Antibody variants against a DUF3224 protein

An aspartate on a target loop, ringed by hydrogen bonds from the antibody's heavy chain, was the landmark of this site. Beside it lay a stretch of strands with exposed hydrophobic side chains. The target was a DUF3224 domain-containing protein from Alteromonadales. All structures and binding outcomes here were computed, and none was measured.

The target sequence: MTATGTFEVDLSPQKDEAAPVGRMLIDKTYQGDLVGKGIGQMISKRTDNGVAVYFAIEEFEGTLQGKSGTFTLLHNGKMSAEVQSLDITILEGSASGELTGLTGAMRIIQQDGKHSYELDFEL

The starting antibody Fv: VH: EVQLVESGGGLVQPGGSLKLSCAASGFTFSDYNMNWVRQAPGKGLEWVARINSKANNYDTYYADSVKDRFTISRDDSKNTAYLQMNNLKTEDTAVYYCARDLGTDDDKFDYWGQGTLVTVSS VL: QTVVTQEPSLTVSPGGTVTLTCGSSTGFLLFFMLFNWVQQKPGQAPRGLIGSTLFRISGTPARFSGSLLGGKAALTLSGVQPEDEAEYYCLLQQVVTRVFGGGTKLTVL

Modelled complex:
């Protein structure tokens, strides 16, 4: 099954003098087949020779096609001159409520400053 | 006090060459990436080239508009970055600025020089 | 090729609030984009204001803030002063890509 829609996102830096990597809070508002909030933590690293990576854990709370619950998204992104990849998956066993047993993967599309998602899922 | 001072600009005919210098003081030069940015008269800023710090093996990067014609280099013993410009074209006419950045997690163009004018005209 | 788009001009009253935006034409994910903001007053060299999208560079007044807003980088000036009248460039830094926007001329009236 596929859920689609859009989201708005805010990133807030988290300063930490001891941290060797960048840290940000993710605050998303989902619209469409997902309706609700995503709150996450992101860490990232860049190299001066042109590689960037990020990892995030995002907690969703809201509805998926009218069914209420929560679930966790794991983000693993990489960019270099040759490669762009972004894997976003539902953490197995994380879903609650009417979403218990939910599994799946999400794709994000950015175009003209807009963010869209496609969640392929099984429930 | 951090200072960056560009020199070597001037009038040159199309097809000619110039070498720009950016003399740095007031900081540990070898720790910083160095950039050249240009501004044609009455126009906006255009990034030209970067050379990475010693720790990042002095890797170099160029804008497509200058690739294969311009070469960025540095001499850390002289605290100086250079831009060798060959096969100059009229569209290369600009004020050339140097700017530093510390790298990806503190990547910011915090200090800029005052610029040196290059005029390419027959 | 990557195009970075800024409002060509904006006007704000002294003491007002204005937000300048900076968008990229490429499909790169926002999470991989870093933006700098640079101020240039007439006849002067540019100076850095904001690095790594969000962080004021030393000497940048507190009325300047960087953010990500609606999928674009944003520079917000709160309590604008007459001396803030200038041209503002955003710089997209992504992997090895360095692309300036066309600049926003801010007029304080």
């Amino acid at each position: 099954m596929t859920a689609t829609g859009t989201f708005e996102v805010d990133l807030s830096p988290q300063k930490d003098e001891a941290a060797p990597v960048g840290r940000m809070l993710i605050d998303k508002t989902y619209q469409g087949d997902l309706v609700g909030k995503g709150i996450g933590q992101m860490i990232s690293k860049r190299t001066d020779n042109g590689v960037a990576v990020y990892f995030a854990i995002e907690e969703f709370e809201g509805t998926l096609q009218g069914k209420s619950g929560t679930f966790t998204l794991l983000h693993n992104g990489k960019m270099s001159a040759e490669v762009q990849s972004l894997d976003i998956t539902i953490l197995e066993g994380s879903a609650s409520g009417e979403l218990t047993g939910l599994t799946g993967a999400m794709r994000i599309i950015q175009q003209d400053g807009k963010h869209s998602y496609e969640l392929d899922f099984e429930l | 006090e951090v200072q960056l001072v560009e020199s070597g600009g001037g009038l040159v005919q199309p097809g000619g060459s110039l070498k720009l210098s950016c003399a740095a003081s007031g900081f540990t030069f070898s720790d910083y990436n160095m950039n050249w940015v240009r501004q044609a008269p009455g126009k906006g800023l255009e990034w030209v080239a970067r050379i990475n710090s010693k720790a990042n093996n002095y890797d170099t990067y160029y804008a497509d508009s200058v690739k294969d014609r311009f070469t960025i280099s540095r001499d850390d013993s002289k605290n100086t970055a250079y831009l060798q410009m060959n096969n100059l074209k009229t569209e290369d006419t600009a004020v050339y600025y140097c700017a530093r950045d510390l790298g990806t997690d503190d990547d910011k163009f915090d200090y800029w020089g005052q610029g040196t004018l290059v005029t390419v005209s027959s | 090729q990557t195009v970075v788009t800024q409002e060509p001009s904006l006007t704000v009253s002294p003491g007002g609030t204005v937000t300048l935006t900076c968008g990229s034409s490429t499909g790169f994910l926002l999470f991989f984009m870093l933006f700098n903001w640079v101020q240039q007053k007439p006849g002067q060299a540019p100076r850095g204001l904001i690095g790594s999208t969000l962080f004021r560079i030393s000497g940048t007044p507190a009325r300047f803030s960087g953010s990500l807003l609606g999928g674009k980088a944003a520079l917000t000036l709160s309590g604008v002063q007459p001396e803030d009248e200038a041209e503002y460039y955003c710089l997209l830094q992504q992997v090895v890509t360095r692309v300036f926007g066309g600049g926003t001329k801010l007029t304080v009236l």

H: and L: mark the antibody's heavy and light chains, and residues without a prefix belong to the target. Numbering runs sequentially along each chain.

At the start, H:Arg50, H:Asn52, H:Asn56, H:Tyr61 and H:Thr104 hydrogen-bonded to that aspartate, Asp48. The light chain covered the strands, chiefly through CDR-L1. Each variant was built on the best design so far, the incumbent, and compared with it.

The interaction made by the first variant, L:F32W with L:V95H, was predicted to lose strength against the start. L:Phe32 had rested against Ala52, Val53, Tyr54 and Gly77 through Met79, and L:Val95 against Gly50, Met79 and Ser80. Larger rings may have crowded these surfaces, but the variant could not be placed reliably, and neither edit could be blamed alone.

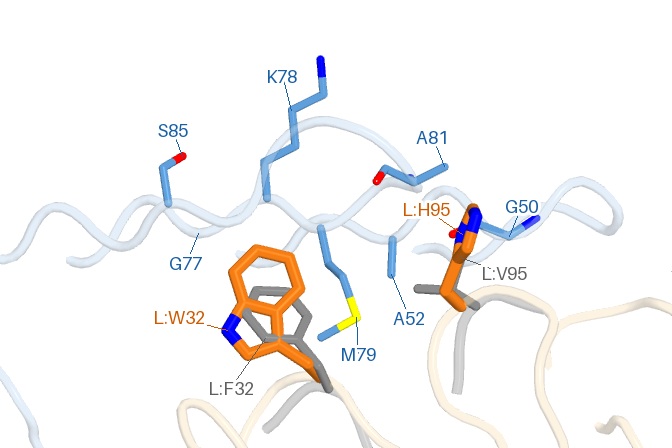
L:F32W and L:V95H near Gly50, Ala52 and Met79, with old side chains gray, new ones orange and target residues blue. Each close-up shows one of several predicted models, with close polar atoms joined by dashes; some don't hold up in repeat predictions, and the text doesn't count them.

With L:L29V and L:F32A together, affinity was expected to decrease. Both edits shortened side chains in contact with the target, L:Leu29 at Leu86 and L:Phe32 around Tyr54. Lost packing was a plausible cause, though there was no dependable model of the complex to confirm it.

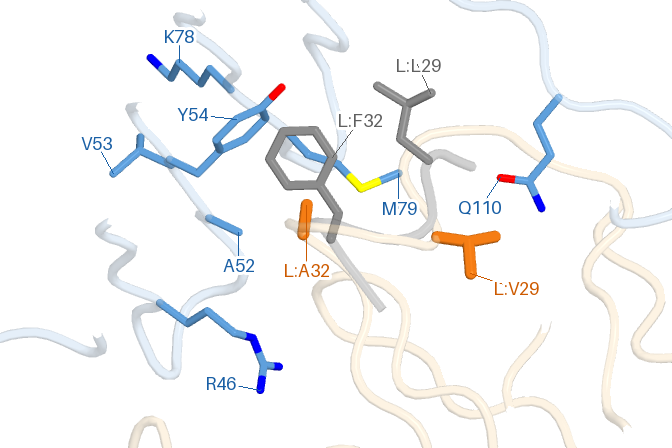
L:L29V and L:F32A, with Arg46, Tyr54, Met79 and Gln110.

When it came to L:M33I, modelled binding stayed about where it was. This CDR-L1 methionine only grazed Arg46 and Gln110, and isoleucine grazed Arg46 alone, so little seemed at stake. The start remained the incumbent.

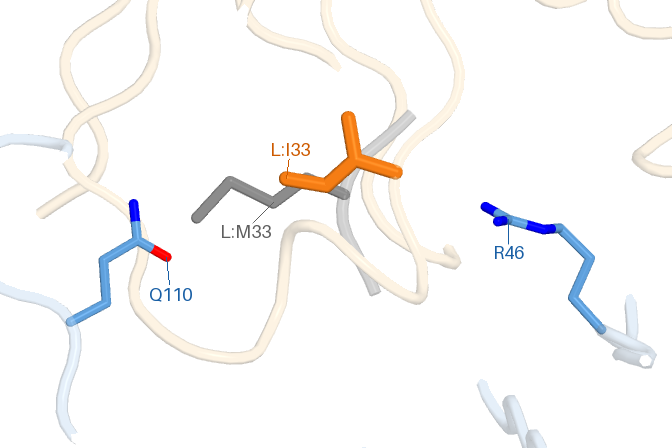
L:M33I beside Arg46 and Gln110.

Once L:V95A was made, predicted recognition of the target improved. In CDR-L3, alanine kept the contact with Met79 and gave up Gly50 and Ser80. Meanwhile the backbones of L:Gly27 and L:Leu29 gained hydrogen bonds to Gln84, and L:Phe32 traded Val53 for Gln84. The smaller side chain may have let neighbouring CDR-L1 settle. This variant became the incumbent.

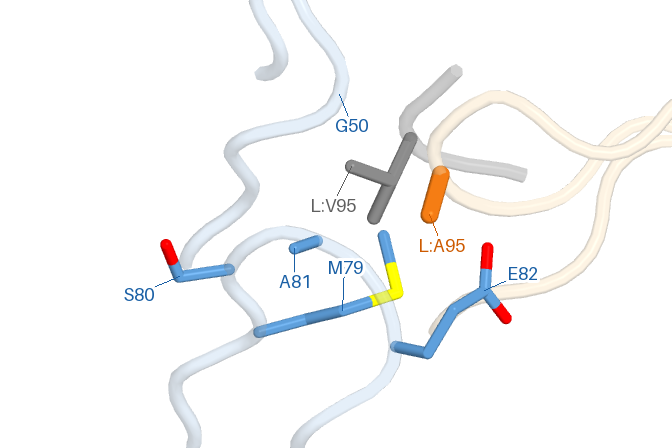
L:V95A with Gly50, Met79, Ser80 and Ala81.

The variant pairing H:N33H with L:G27V lost computed strength against the incumbent. In CDR-H1, histidine hydrogen-bonded to Asp48, which asparagine had hardly reached. But L:Val27 bonded to Gln110 in place of Gln84, L:Leu29 lost Gln84 and Leu86, and L:Phe28 left Met79. Disturbing CDR-L1 perhaps outweighed the new bond, although the edits were never tested apart.

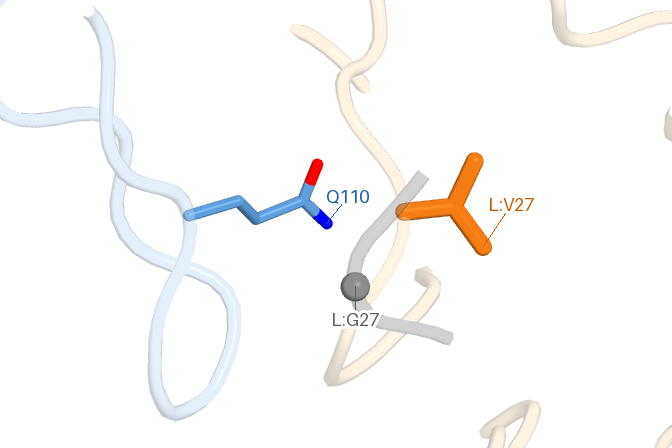
L:G27V next to Gln110.

With L:F31P, affinity was expected to stay roughly put. The phenylalanine had touched Leu11, Ile26, Met42 and Tyr54. Proline kept the latter two and added a backbone hydrogen bond to Arg46, while its neighbours gained contacts with Gln84 and Val53. Gains and losses apparently balanced, and the incumbent stood.

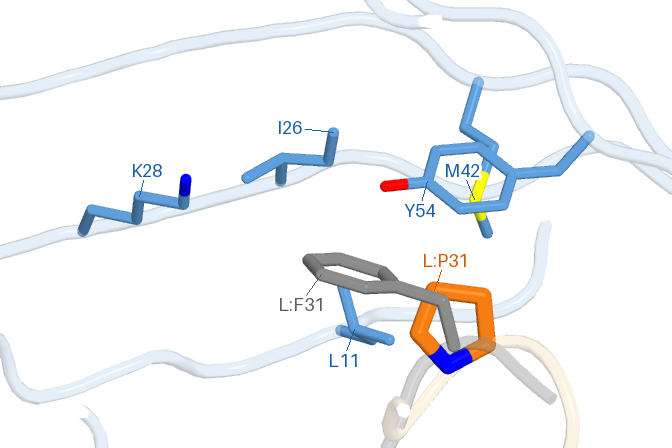
L:F31P among Leu11, Ile26, Met42 and Tyr54.

As for L:F55I, predicted binding hardly moved. The CDR-L2 phenylalanine had leaned on Pro13 and Lys15, whereas isoleucine made no lasting contact, suggesting that this packing contributed little. The edit was not kept.

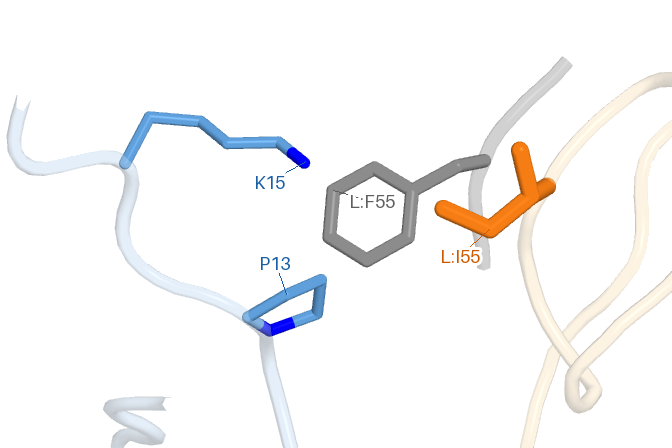
L:F55I near Pro13 and Lys15.

After L:F31V, modelled recognition continued essentially unaltered, and the incumbent stayed. Like proline, valine held Met42 and Tyr54 while releasing Leu11 and Ile26, and neighbouring contacts reshuffled. An aromatic ring seemed dispensable here.

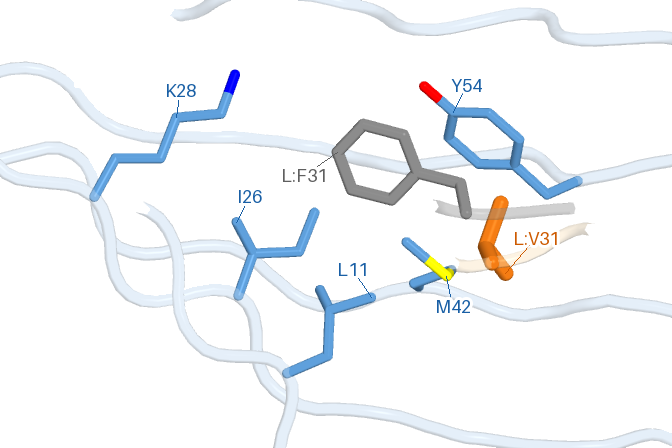
L:F31V facing Leu11, Ile26, Met42 and Tyr54.

The interaction made by the L:F28V variant kept about the predicted strength of the incumbent, without replacing it. Valine preserved the Met79 contact and the backbone bond to Gln110. Packing against Gln84 was lost, perhaps offset by new contacts from L:Leu30 to Leu11 and Gln110.

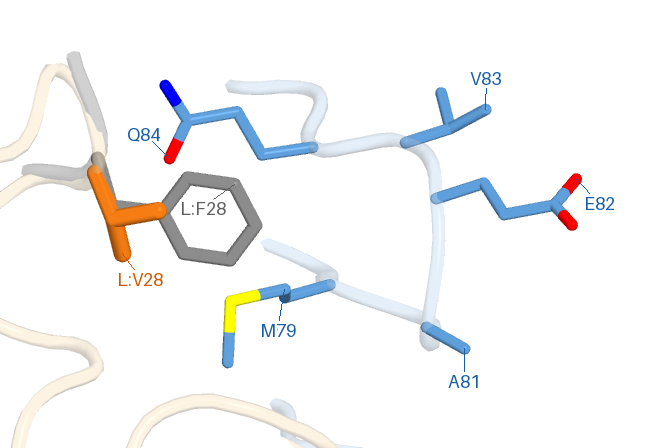
L:F28V with Met79, Ala81 and Gln84.

In the case of L:F55W, computed affinity held about level. Tryptophan met Pro13 and Lys15 just as phenylalanine had, so the larger ring found no new partner. It was set aside.

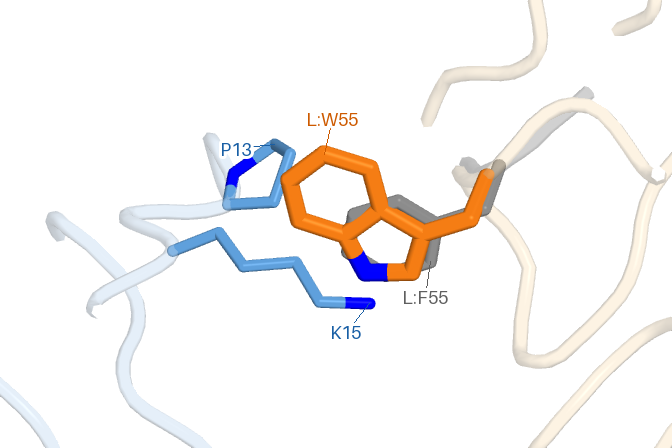
L:F55W beside Pro13 and Lys15.

Now, when it came to L:F28V with L:Q94Y, predicted binding got better. The valine again held Met79 and Gln110, and L:Leu30 gained a backbone bond to Gln110. In CDR-L3, L:Gln94 had lacked a stable partner, but tyrosine lay against Met79. Since L:F28V alone had been neutral, the tyrosine probably made the difference, and aromatic rings do pair well with methionine. Both edits were carried forward.

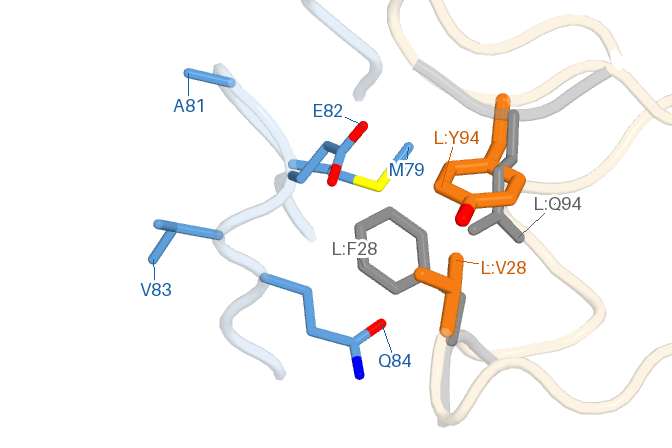
L:F28V and L:Q94Y around Met79, Ala81 and Gln84.

Once H:G103Q and L:T26L were made, predicted recognition deteriorated sharply. In CDR-H3, glutamine pressed against Asp48, which glycine had only brushed, while neither L:Thr26 nor its replacement held the target. L:Gly27 and L:Leu29 lost their bonds to Gln84, and L:Val28 lost Met79. Either edit might have shifted CDR-L1, and both were dropped.

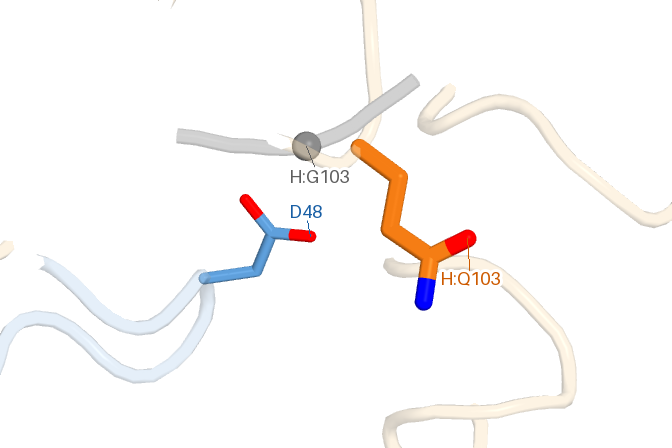
H:G103Q next to Asp48.

The interaction made by the L:L54A variant gained modelled strength over the incumbent, and the edit was kept. In CDR-L2, leucine had touched Pro13 and Met24, and alanine touched only Pro13. Less bulk may have eased the fit, but the contacts alone did not explain the gain.

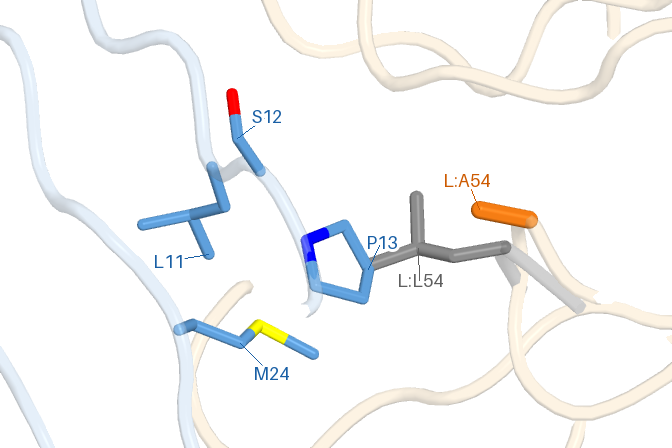
L:L54A with Leu11, Pro13 and Met24.

With L:F32S, affinity was expected to fall steeply. Phenylalanine had spanned Tyr54, Gly77, Lys78, Met79 and Gln84, of which serine retained only Met79. L:Phe31 picked up Gly77 and Lys78, but the loop lost other contacts with Gln84, Met79 and Ile108. A small polar side chain presumably could not cover this largely nonpolar patch, and L:Phe32 stayed.

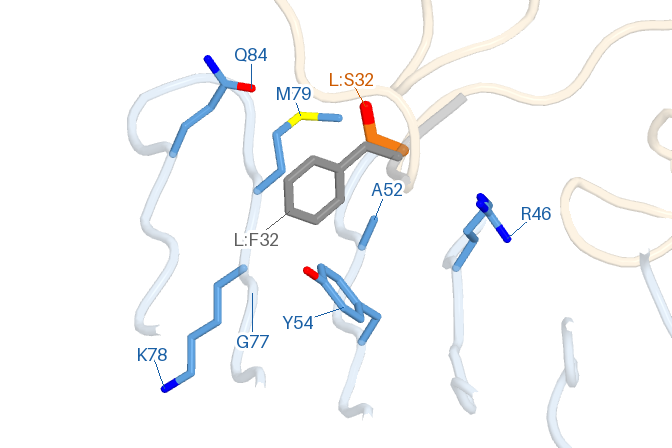
L:F32S among Tyr54, Gly77, Lys78, Met79 and Gln84.

When it came to L:F31P on this incumbent, predicted binding got better, and the edit was adopted. Proline released Leu11 but kept Met42, Tyr54 and the backbone bond to Arg46. L:Phe32 gained Ala52 and Val53, and framework L:Leu68 gained Met24, while CDR-L1 lost contacts with Ile108 and His115. Proline may have steadied the loop, but its earlier tie suggested that the benefit depended on the intervening edits.

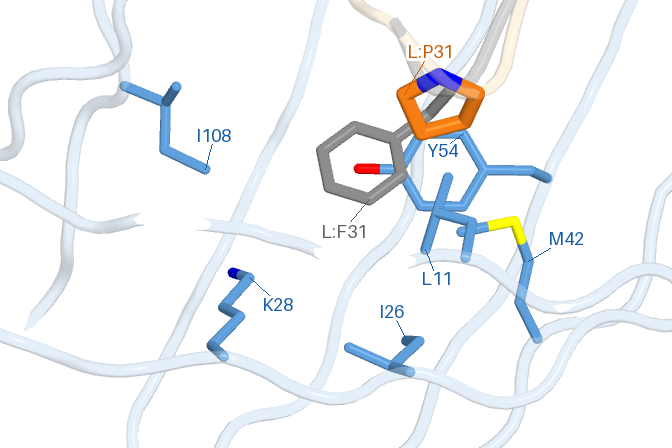
L:F31P with Leu11, Met42, Tyr54 and Ile108.

The best design overall thus carried L:F28V, L:F31P, L:L54A, L:Q94Y and L:V95A. It was predicted to bind far better than the start, with a confidently modelled interface.

Its sequence: VH: EVQLVESGGGLVQPGGSLKLSCAASGFTFSDYNMNWVRQAPGKGLEWVARINSKANNYDTYYADSVKDRFTISRDDSKNTAYLQMNNLKTEDTAVYYCARDLGTDDDKFDYWGQGTLVTVSS VL: QTVVTQEPSLTVSPGGTVTLTCGSSTGVLLPFMLFNWVQQKPGQAPRGLIGSTAFRISGTPARFSGSLLGGKAALTLSGVQPEDEAEYYCLLQYAVTRVFGGGTKLTVL

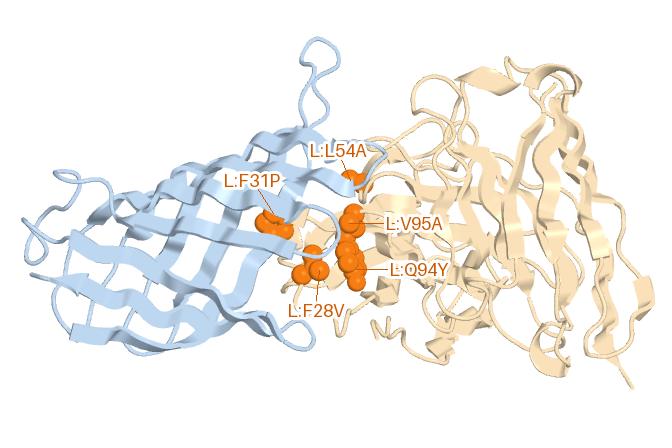
The whole final complex, with the target pale blue, the antibody pale orange and side chains changed from the start as orange spheres.

So what did this target want? Around Asp48, the predictions favored a design with polar partners: H:Arg50, H:Asn52, H:Asn56 and H:Thr104, with H:Asp105 forming salt bridges to Lys45 and Arg46. On the strands, they most clearly favored keeping L:Phe32 over the patch between Tyr54 and Met79. Backbone hydrogen bonds completed that side, running from CDR-L1 to Arg46, Gln84 and Gln110, and from framework L:Leu68, L:Gly70 and L:Gly71 to the strand from Val9 to Leu11.

Around that core, the predictions favored compact side chains, L:Ala54, L:Ala95 and, in that setting, L:Pro31. They probably also favored aromatic L:Tyr94, although its Met79 contact was not prominent in the final model. L:Phe28, L:Met33 and L:Phe55 tolerated the hydrophobic replacements tried. The things to avoid, by these predictions, were replacing L:Phe32 and adding bulk that cost CDR-L1 its hold on Gln84 and Met79, even in exchange for another contact with Asp48.